Target: urease accessory protein UreE from Verminephrobacter eiseniae.

Target sequence: MLTVSRLIPRGQGLAPVLRQRASTVELDWELRQKSRLSATDSAGRALGIFLPRGTRLRGGDMLVAEDGSLVRVLATPQPVLLISACPKHGSPFDLTRAAYHLGNRHVPIELQPDHLKIEPDPVLADMLRALHLIVQADNLPFEPEGGAYAAGQGGGHGPHGQHTHPHH

Starting minibinder sequence: GPEPLTEAEAEIRDLFLEKGDRRAAYEAYLRQKKAGKLADFAPAHRAYIEKLMEIYEKKARAFIELPQN

Computed backbone of the complex, before any changes:
Amino acid sequence: MLTVSRLIPRGQGLAPVLRQRASTVELDWELRQKSRLSATDSAGRALGIFLPRGTRLRGGDMLVAEDGSLVRVLATPQPVLLISACPKHGSPFDLTRAAYHLGNRHVPIELQPDHLKIEPDPVLADMLRALHLIVQADNLPFEPEGGAYAAGQGGGHGPHGQHTHPHH
Amino acid sequence: GPEPLTEAEAEIRDLFLEKGDRRAAYEAYLRQKKAGKLADFAPAHRAYIEKLMEIYEKKARAFIELPQN
């Protein structure tokens, strides 16, 4: 088993030859939240991934294995709900309002310019349709927004009024 | 945008990964650092190379196998 305890966030800026030579590992959102997991890379190597607590893996992150080799994280497609404004009667603000209500419920949300993604939930789907949003099931990568808690260790226990460090 | 590897960056990587000569890779890195040339490395490449150097330092029993100033 090959130990992996280091990563280069985003992997952006690496020469194409480094990314081209990297193996890949496909992980869904549930697995990408774990600080300790086992996986198999595209070269058939068994990986033991041991990252600092609170580390979240995103598609495009580059893992550095104990032999110095690179492994690129791929966000594998998974069941999601796509949420968009009604094309005939909706507006972009409908998505803003939906994100507010979903945020109040502590729902992980992927924010995109013209749609939202959430994990499948029949109750949330019904609520969103009652708000006249289009809700479609699909199988796509899921990269929800990092919150103030995801970015910092000093954030406290749930919502609070102190300044948290900005999430980029 | 992504930048190509420089000769210095490629040398360090190739020594570490392809030739398996991690001490030579570390010595090459230190020469660049002492010359003040790490600022010339692309930030992503420097981050990767420094992680390779950390792997070497952790596995070397420290001060016996690391080059001295």

All structures and outcomes here were predicted computationally rather than measured, and real binding may differ.

## Step 1: E54Q

Variant E54Q had lower predicted affinity for the target than the starting design. In helix 3 of the binder, E54 had formed a salt bridge with target R6. Glutamine is about the same size but uncharged, and with it the binder could not be placed on the target with confidence. Loss of the charge pair was a plausible cause, although the uncertain structure could not confirm it. The starting design remained the current lead.

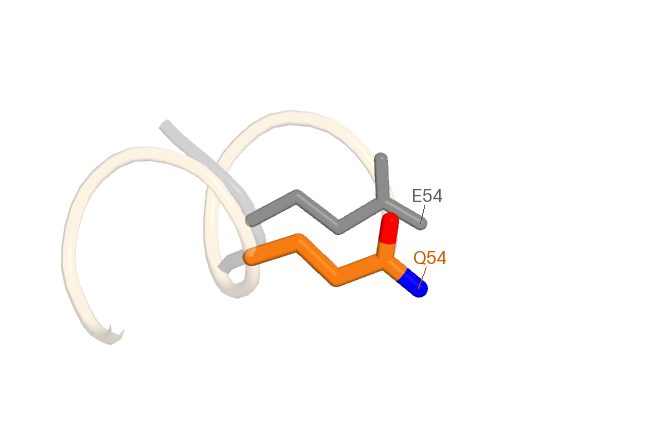
Close-up of E54Q with the old binder laid onto the new pose, the old side chain gray and the new one orange; target residues, otherwise blue, are too distant to be drawn. The close-ups each come from a single predicted structure, whose polar contacts are dashed; the text counts only contacts that most of the models share.

## Step 2: R22K

With R22K, the binder was predicted to bind far less avidly than the current lead. R22, in helix 2, had only grazed the acidic target loop residues E66 and D67, and the lysine variant gave no reliable binding geometry. Since lysine keeps the positive charge and the original contact was marginal, the contacts did not explain so large a drop. The substitution was not kept.

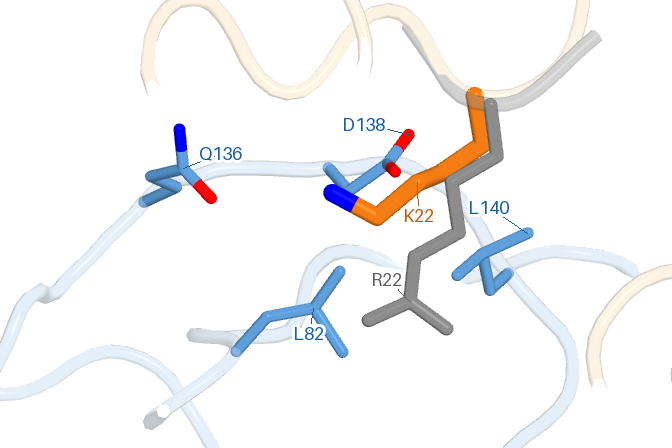
Close-up of R22K with the old binder laid onto the new pose, showing target L82, Q136, D138 and L140.

## Step 3: E18D

The change E18D left the binder's modelled hold on the target about the same. This helix 1 position formed a salt bridge with target R21 as either glutamate or the shorter aspartate, which suggested that the pairing tolerated some variation in reach. Binder P2 also gained packing against target G13, and binder H45 a hydrogen bond to the backbone of that glycine, without evident benefit. The current lead kept E18.

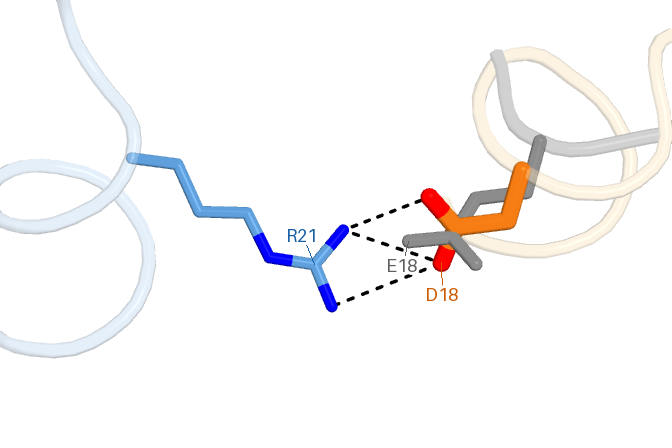
Close-up of E18D with target R21.

## Step 4: R13F

The R13F variant was expected to bind more tightly than the current lead. In helix 1, R13 had rested against target L18 and R21, which put two positive charges close together. Phenylalanine kept the contact with L18 and no longer touched R21. The gain probably came from removing the repulsion while giving the leucine a nonpolar partner. It came despite lost packing between binder L5 and target L18, binder L17 and target G68, and binder A44 and target L14. R13F was carried forward.

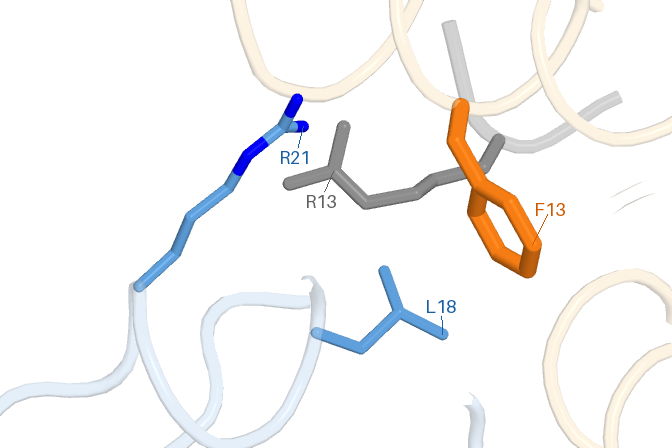
Close-up of R13F with target L18 and R21.

## Step 5: K51L

For variant K51L, computed affinity was higher than for the current lead. K51, in helix 3, had lain against R6 on a target strand, again bringing like charges together. Leucine still packed against R6 and also reached target V64. An uncharged, branched side chain can sit along the aliphatic stem of an arginine without repelling its tip, so charge relief and nonpolar packing may both have contributed. K51L joined R13F in the current lead.

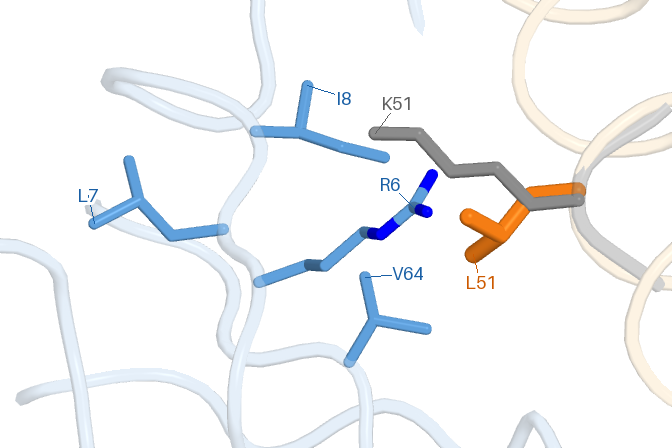
Close-up of K51L with target R6, L7, I8 and V64.

## Step 6: R22K

With R22K on this background, the binder was predicted to bind about as avidly as the current lead. Arginine and lysine alike made only glancing contact with target D67. Elsewhere, binder E18 stopped packing against target R21, and binder H45 lost its hydrogen bond to the backbone of target G13. The large penalty of step 2 did not recur, so it probably reflected that earlier sequence or its uncertain placement more than a need for arginine. R22 was retained.

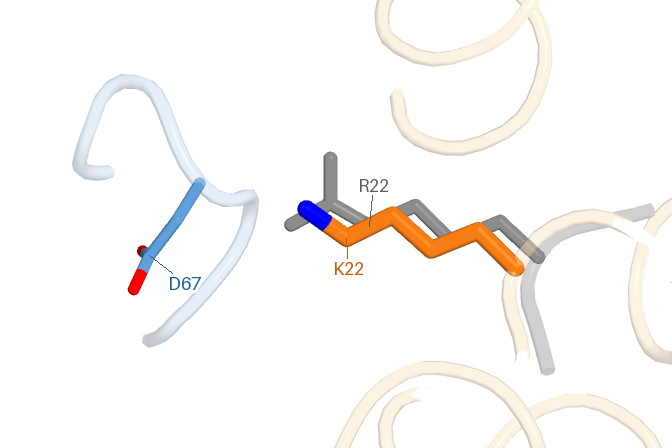
Close-up of R22K with target D67.

## Step 7: L5F

The substitution L5F loosened the binder's predicted hold on the target. L5, in the loop before helix 1, had packed against target A15 and V17, and phenylalanine added target L18 to these. Binder A44, Y48 and I55 also gained contacts with target L14, V64 and D67, respectively, while the same E18 and H45 interactions were lost as in step 6.

Those losses had been tolerated before, so the contacts offered no clear explanation. The rigid ring may have suited this spot less well than leucine, despite touching more of the target. The current lead kept L5.

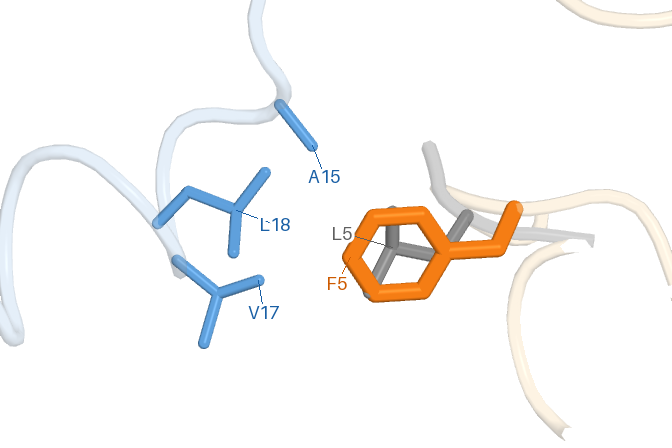
Close-up of L5F with target A15, V17 and L18.

## Step 8: A44H

Compared with the current lead, the A44H variant was expected to bind more weakly. A44, in helix 3, had sat against G13 in a target loop. Histidine kept that contact, packed against target Q12 and hydrogen-bonded to its backbone. However, binder K58 came close to the like charge of target R6, and binder E18 lost its packing against target R21. Fitting a larger side chain against the loop may have shifted the helix at a cost that the new hydrogen bond did not repay. A44 stayed.

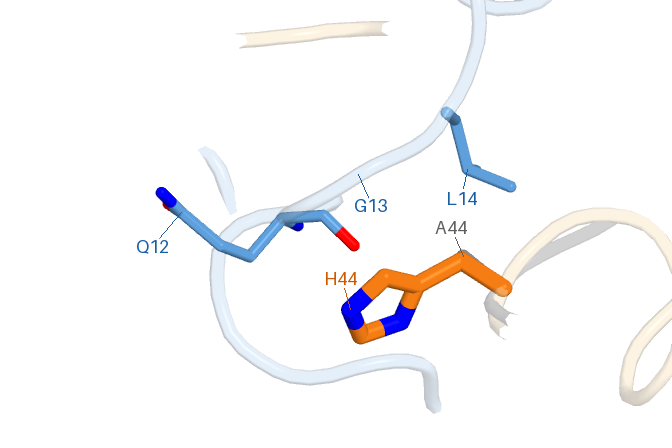
Close-up of A44H with target Q12, G13 and L14.

## Step 9: I55K

Variant I55K showed lower predicted affinity than the current lead. I55, in helix 3, had lightly brushed the target stretch from A65 to G68, whereas lysine formed a salt bridge with target E66. Binder P2 gained contact with target A15, and the backbone of binder L17 hydrogen-bonded to target R21. Against this, packing was lost between binder L51 and target V64, and between binder E18 and target R21. A surface salt bridge competes with water and may have been worth less than the nonpolar packing it displaced. The substitution was dropped.

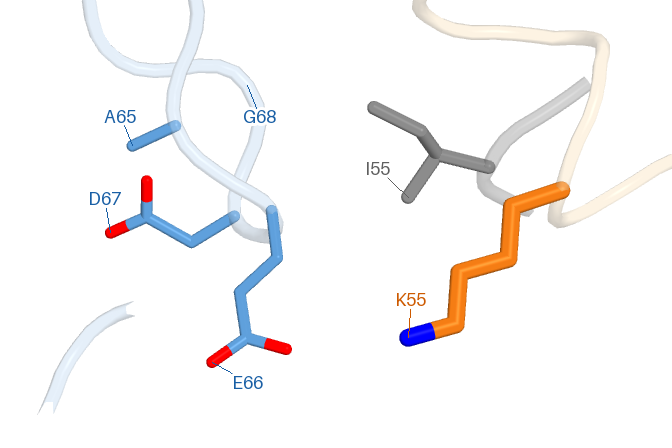
Close-up of I55K with target A65, E66, D67 and G68.

## Step 10: E3P

With E3P, the binder was modelled as binding slightly more avidly than the current lead. In the N-terminal loop, E3 had skimmed target G13, A15 and P16, and proline made similarly faint contact with G13 and A15. The clearer difference was next door, where binder P2 now packed against target G13 and L14. Proline restricts the backbone, so it may have helped by holding its neighbour against the target loop. E3P was carried forward with R13F and K51L.

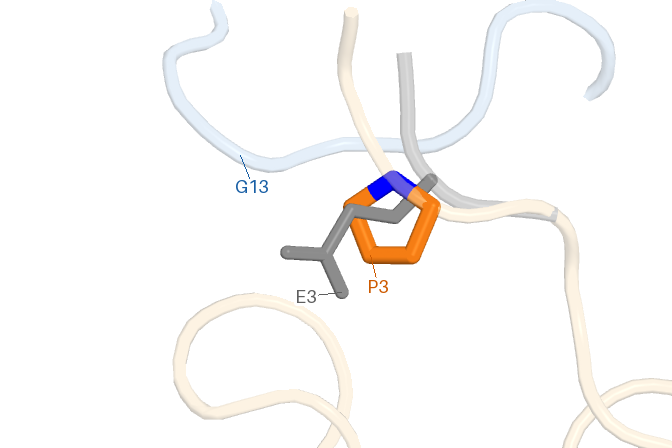
Close-up of E3P with target G13.

## Step 11: F16N and H45N

Together, F16N and H45N made the binder's computed hold on the target far looser. F16, in helix 1, had only grazed target D67, and N16 found no lasting partner. H45, in helix 3, had packed against target L14 and A15 and hydrogen-bonded to the backbones of G13 and A15. N45 kept only the bond to A15.

The surrounding contacts shifted too. Binder P2 moved from target G13 and L14 to P16, binder L5 lost target V17, and binder A44 and Y48 gained packing against target L14 and G68, respectively. Losing the histidine ring's fit against the loop was a plausible cause, but removing phenylalanine could also have unsettled the binder, and neither substitution was tested alone. Both were discarded.

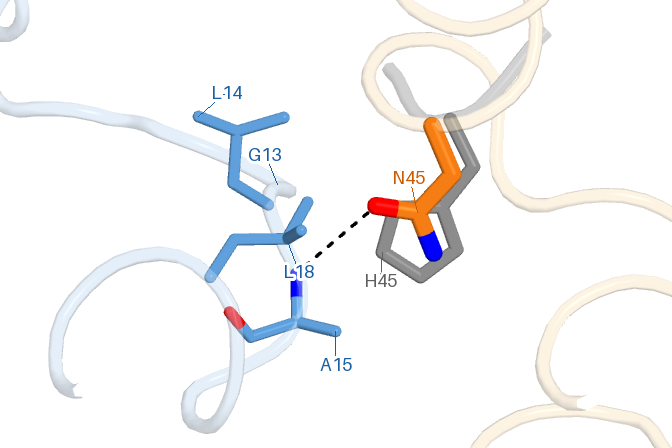
Close-up of H45N with target G13, L14, A15 and L18.

## Step 12: Y48L

The Y48L variant was expected to bind slightly more tightly than the current lead. Y48, in helix 3, had packed against target L70 and hydrogen-bonded to the backbone of target G68. Leucine gave up that bond but contacted target I8 and L14 as well as L70. Binder F16, L17 and I55 also settled against target G68, L70 and D67, respectively. This nonpolar patch apparently did not require the tyrosine hydroxyl, and a smaller residue may have let the neighbours approach more closely. Y48L entered the current lead.

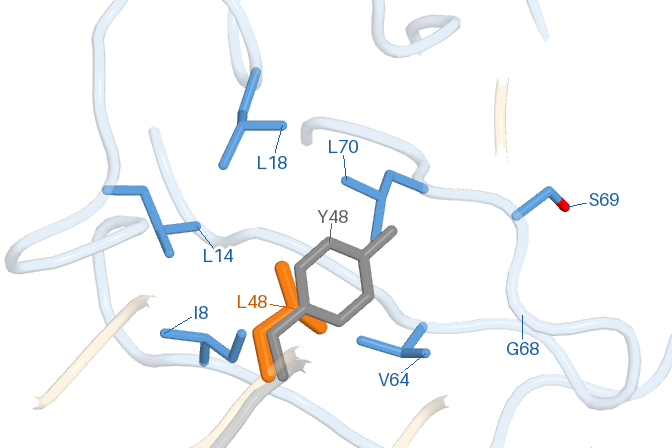
Close-up of Y48L with target I8, L14, L18, V64, G68, S69 and L70.

## Step 13: L48F

For variant L48F, predicted affinity was similar to that of the current lead. Phenylalanine kept leucine's contacts with target I8 and L70 and exchanged target L14 for V64. In helix 1, binder F16, L17 and E18 lost their packing against target G68, L70 and R21, respectively. The patch seemed to accept either an aliphatic or an aromatic hydrophobic residue, with no net advantage from extra bulk. L48 was retained.

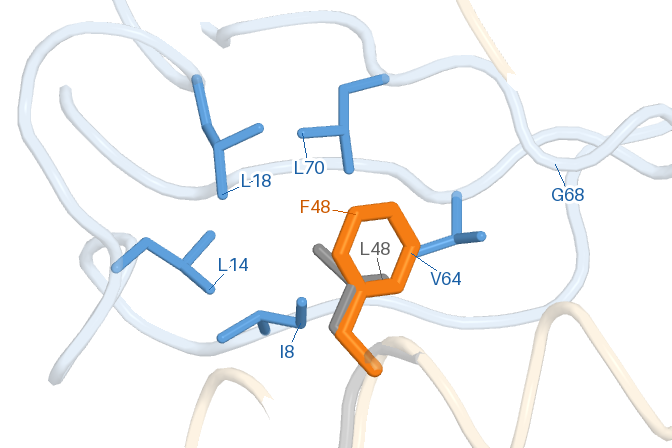
Close-up of L48F with target I8, L14, L18, V64, G68 and L70.

## Step 14: K37A

With K37A, the binder was predicted to bind much as before. Neither lysine nor alanine at this binder loop position made persistent contact with the target, which fitted the neutral result. Binder R22 lost a hydrogen bond to the backbone of target D67, and binder L48 lost contact with target I8, at no apparent cost. The current lead kept K37.

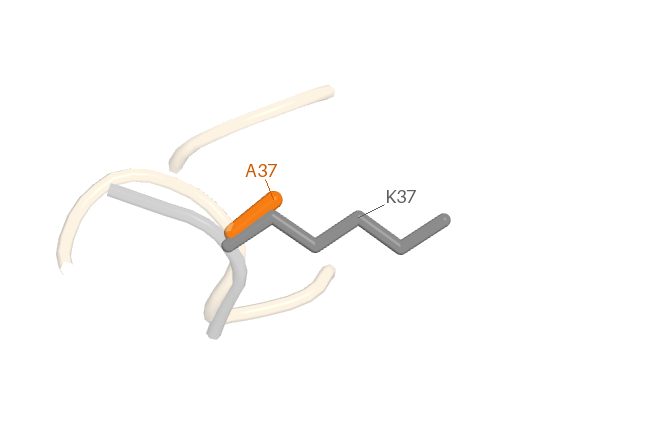
Close-up of K37A, with no target residue near enough to be drawn.

## Step 15: R22K and I64G

The paired substitutions R22K and I64G slightly tightened the binder's modelled hold on the target. R22 had packed against target D67 and hydrogen-bonded to its backbone, and lysine kept only the hydrogen bond. Position 64, in the binder's C-terminal loop, had no stable target contact as either isoleucine or glycine. The contacts did not account for the small gain. R22K had been tried alone only on earlier backgrounds, and I64G never, so neither could be credited. Both were carried forward.

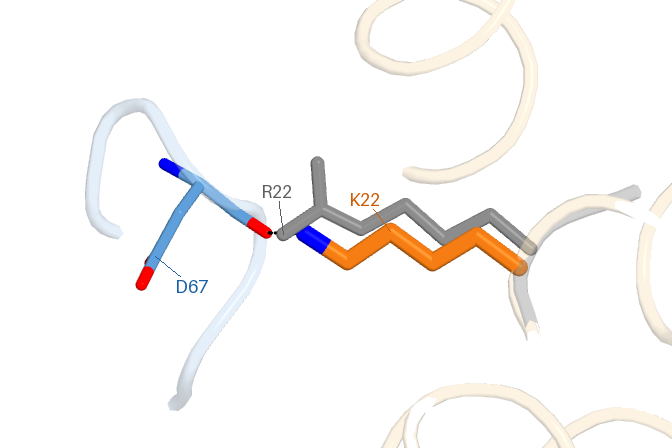
Close-up of R22K with target D67.

## The resulting design

The best design in the series carried E3P, R13F, R22K, Y48L, K51L and I64G. It was predicted to bind far better than the starting design, and its interface was modelled with confidence.

Final sequence: GPPPLTEAEAEIFDLFLEKGDKRAAYEAYLRQKKAGKLADFAPAHRALIELLMEIYEKKARAFGELPQN

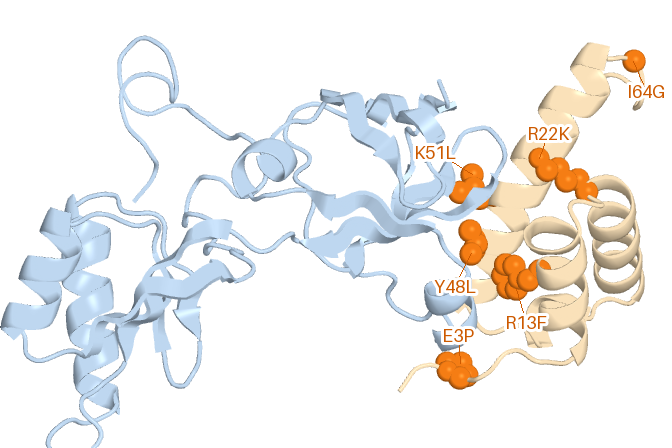
The whole final complex, with the target pale blue, the binder pale orange and the side chains that differ from the start shown as orange spheres.

## What the predictions favored

The clearest preference was for hydrophobic residues in place of positive ones near the target's arginines: binder F13 against target L18, and binder L51 against target R6 and V64. Acidic side chains suited the positions that paired with those arginines. Glutamate or aspartate served at binder position 18 opposite target R21, and glutamate was favored over glutamine at position 54 in the starting design.

At binder position 48, facing the nonpolar patch around target L70, leucine was slightly preferred to tyrosine, and phenylalanine did about as well as leucine. Along target G13 to L18, the predictions favored prolines at binder positions 2 and 3, leucine at 5 and a small residue at 44. Binder H45 supplied both packing and a hydrogen bond to the target backbone, though it was only ever replaced together with F16. Position 22 could reach the backbone of target D67 with either arginine or lysine in the later designs.

The predictions argued against positive charge beside target R6 or R21, phenylalanine at binder position 5, histidine at 44, lysine at 55, and asparagines at 16 and 45 together. An added hydrogen bond or salt bridge was not enough to improve predicted binding, whereas replacing a like-charge contact with nonpolar packing helped at both positions where it was tried.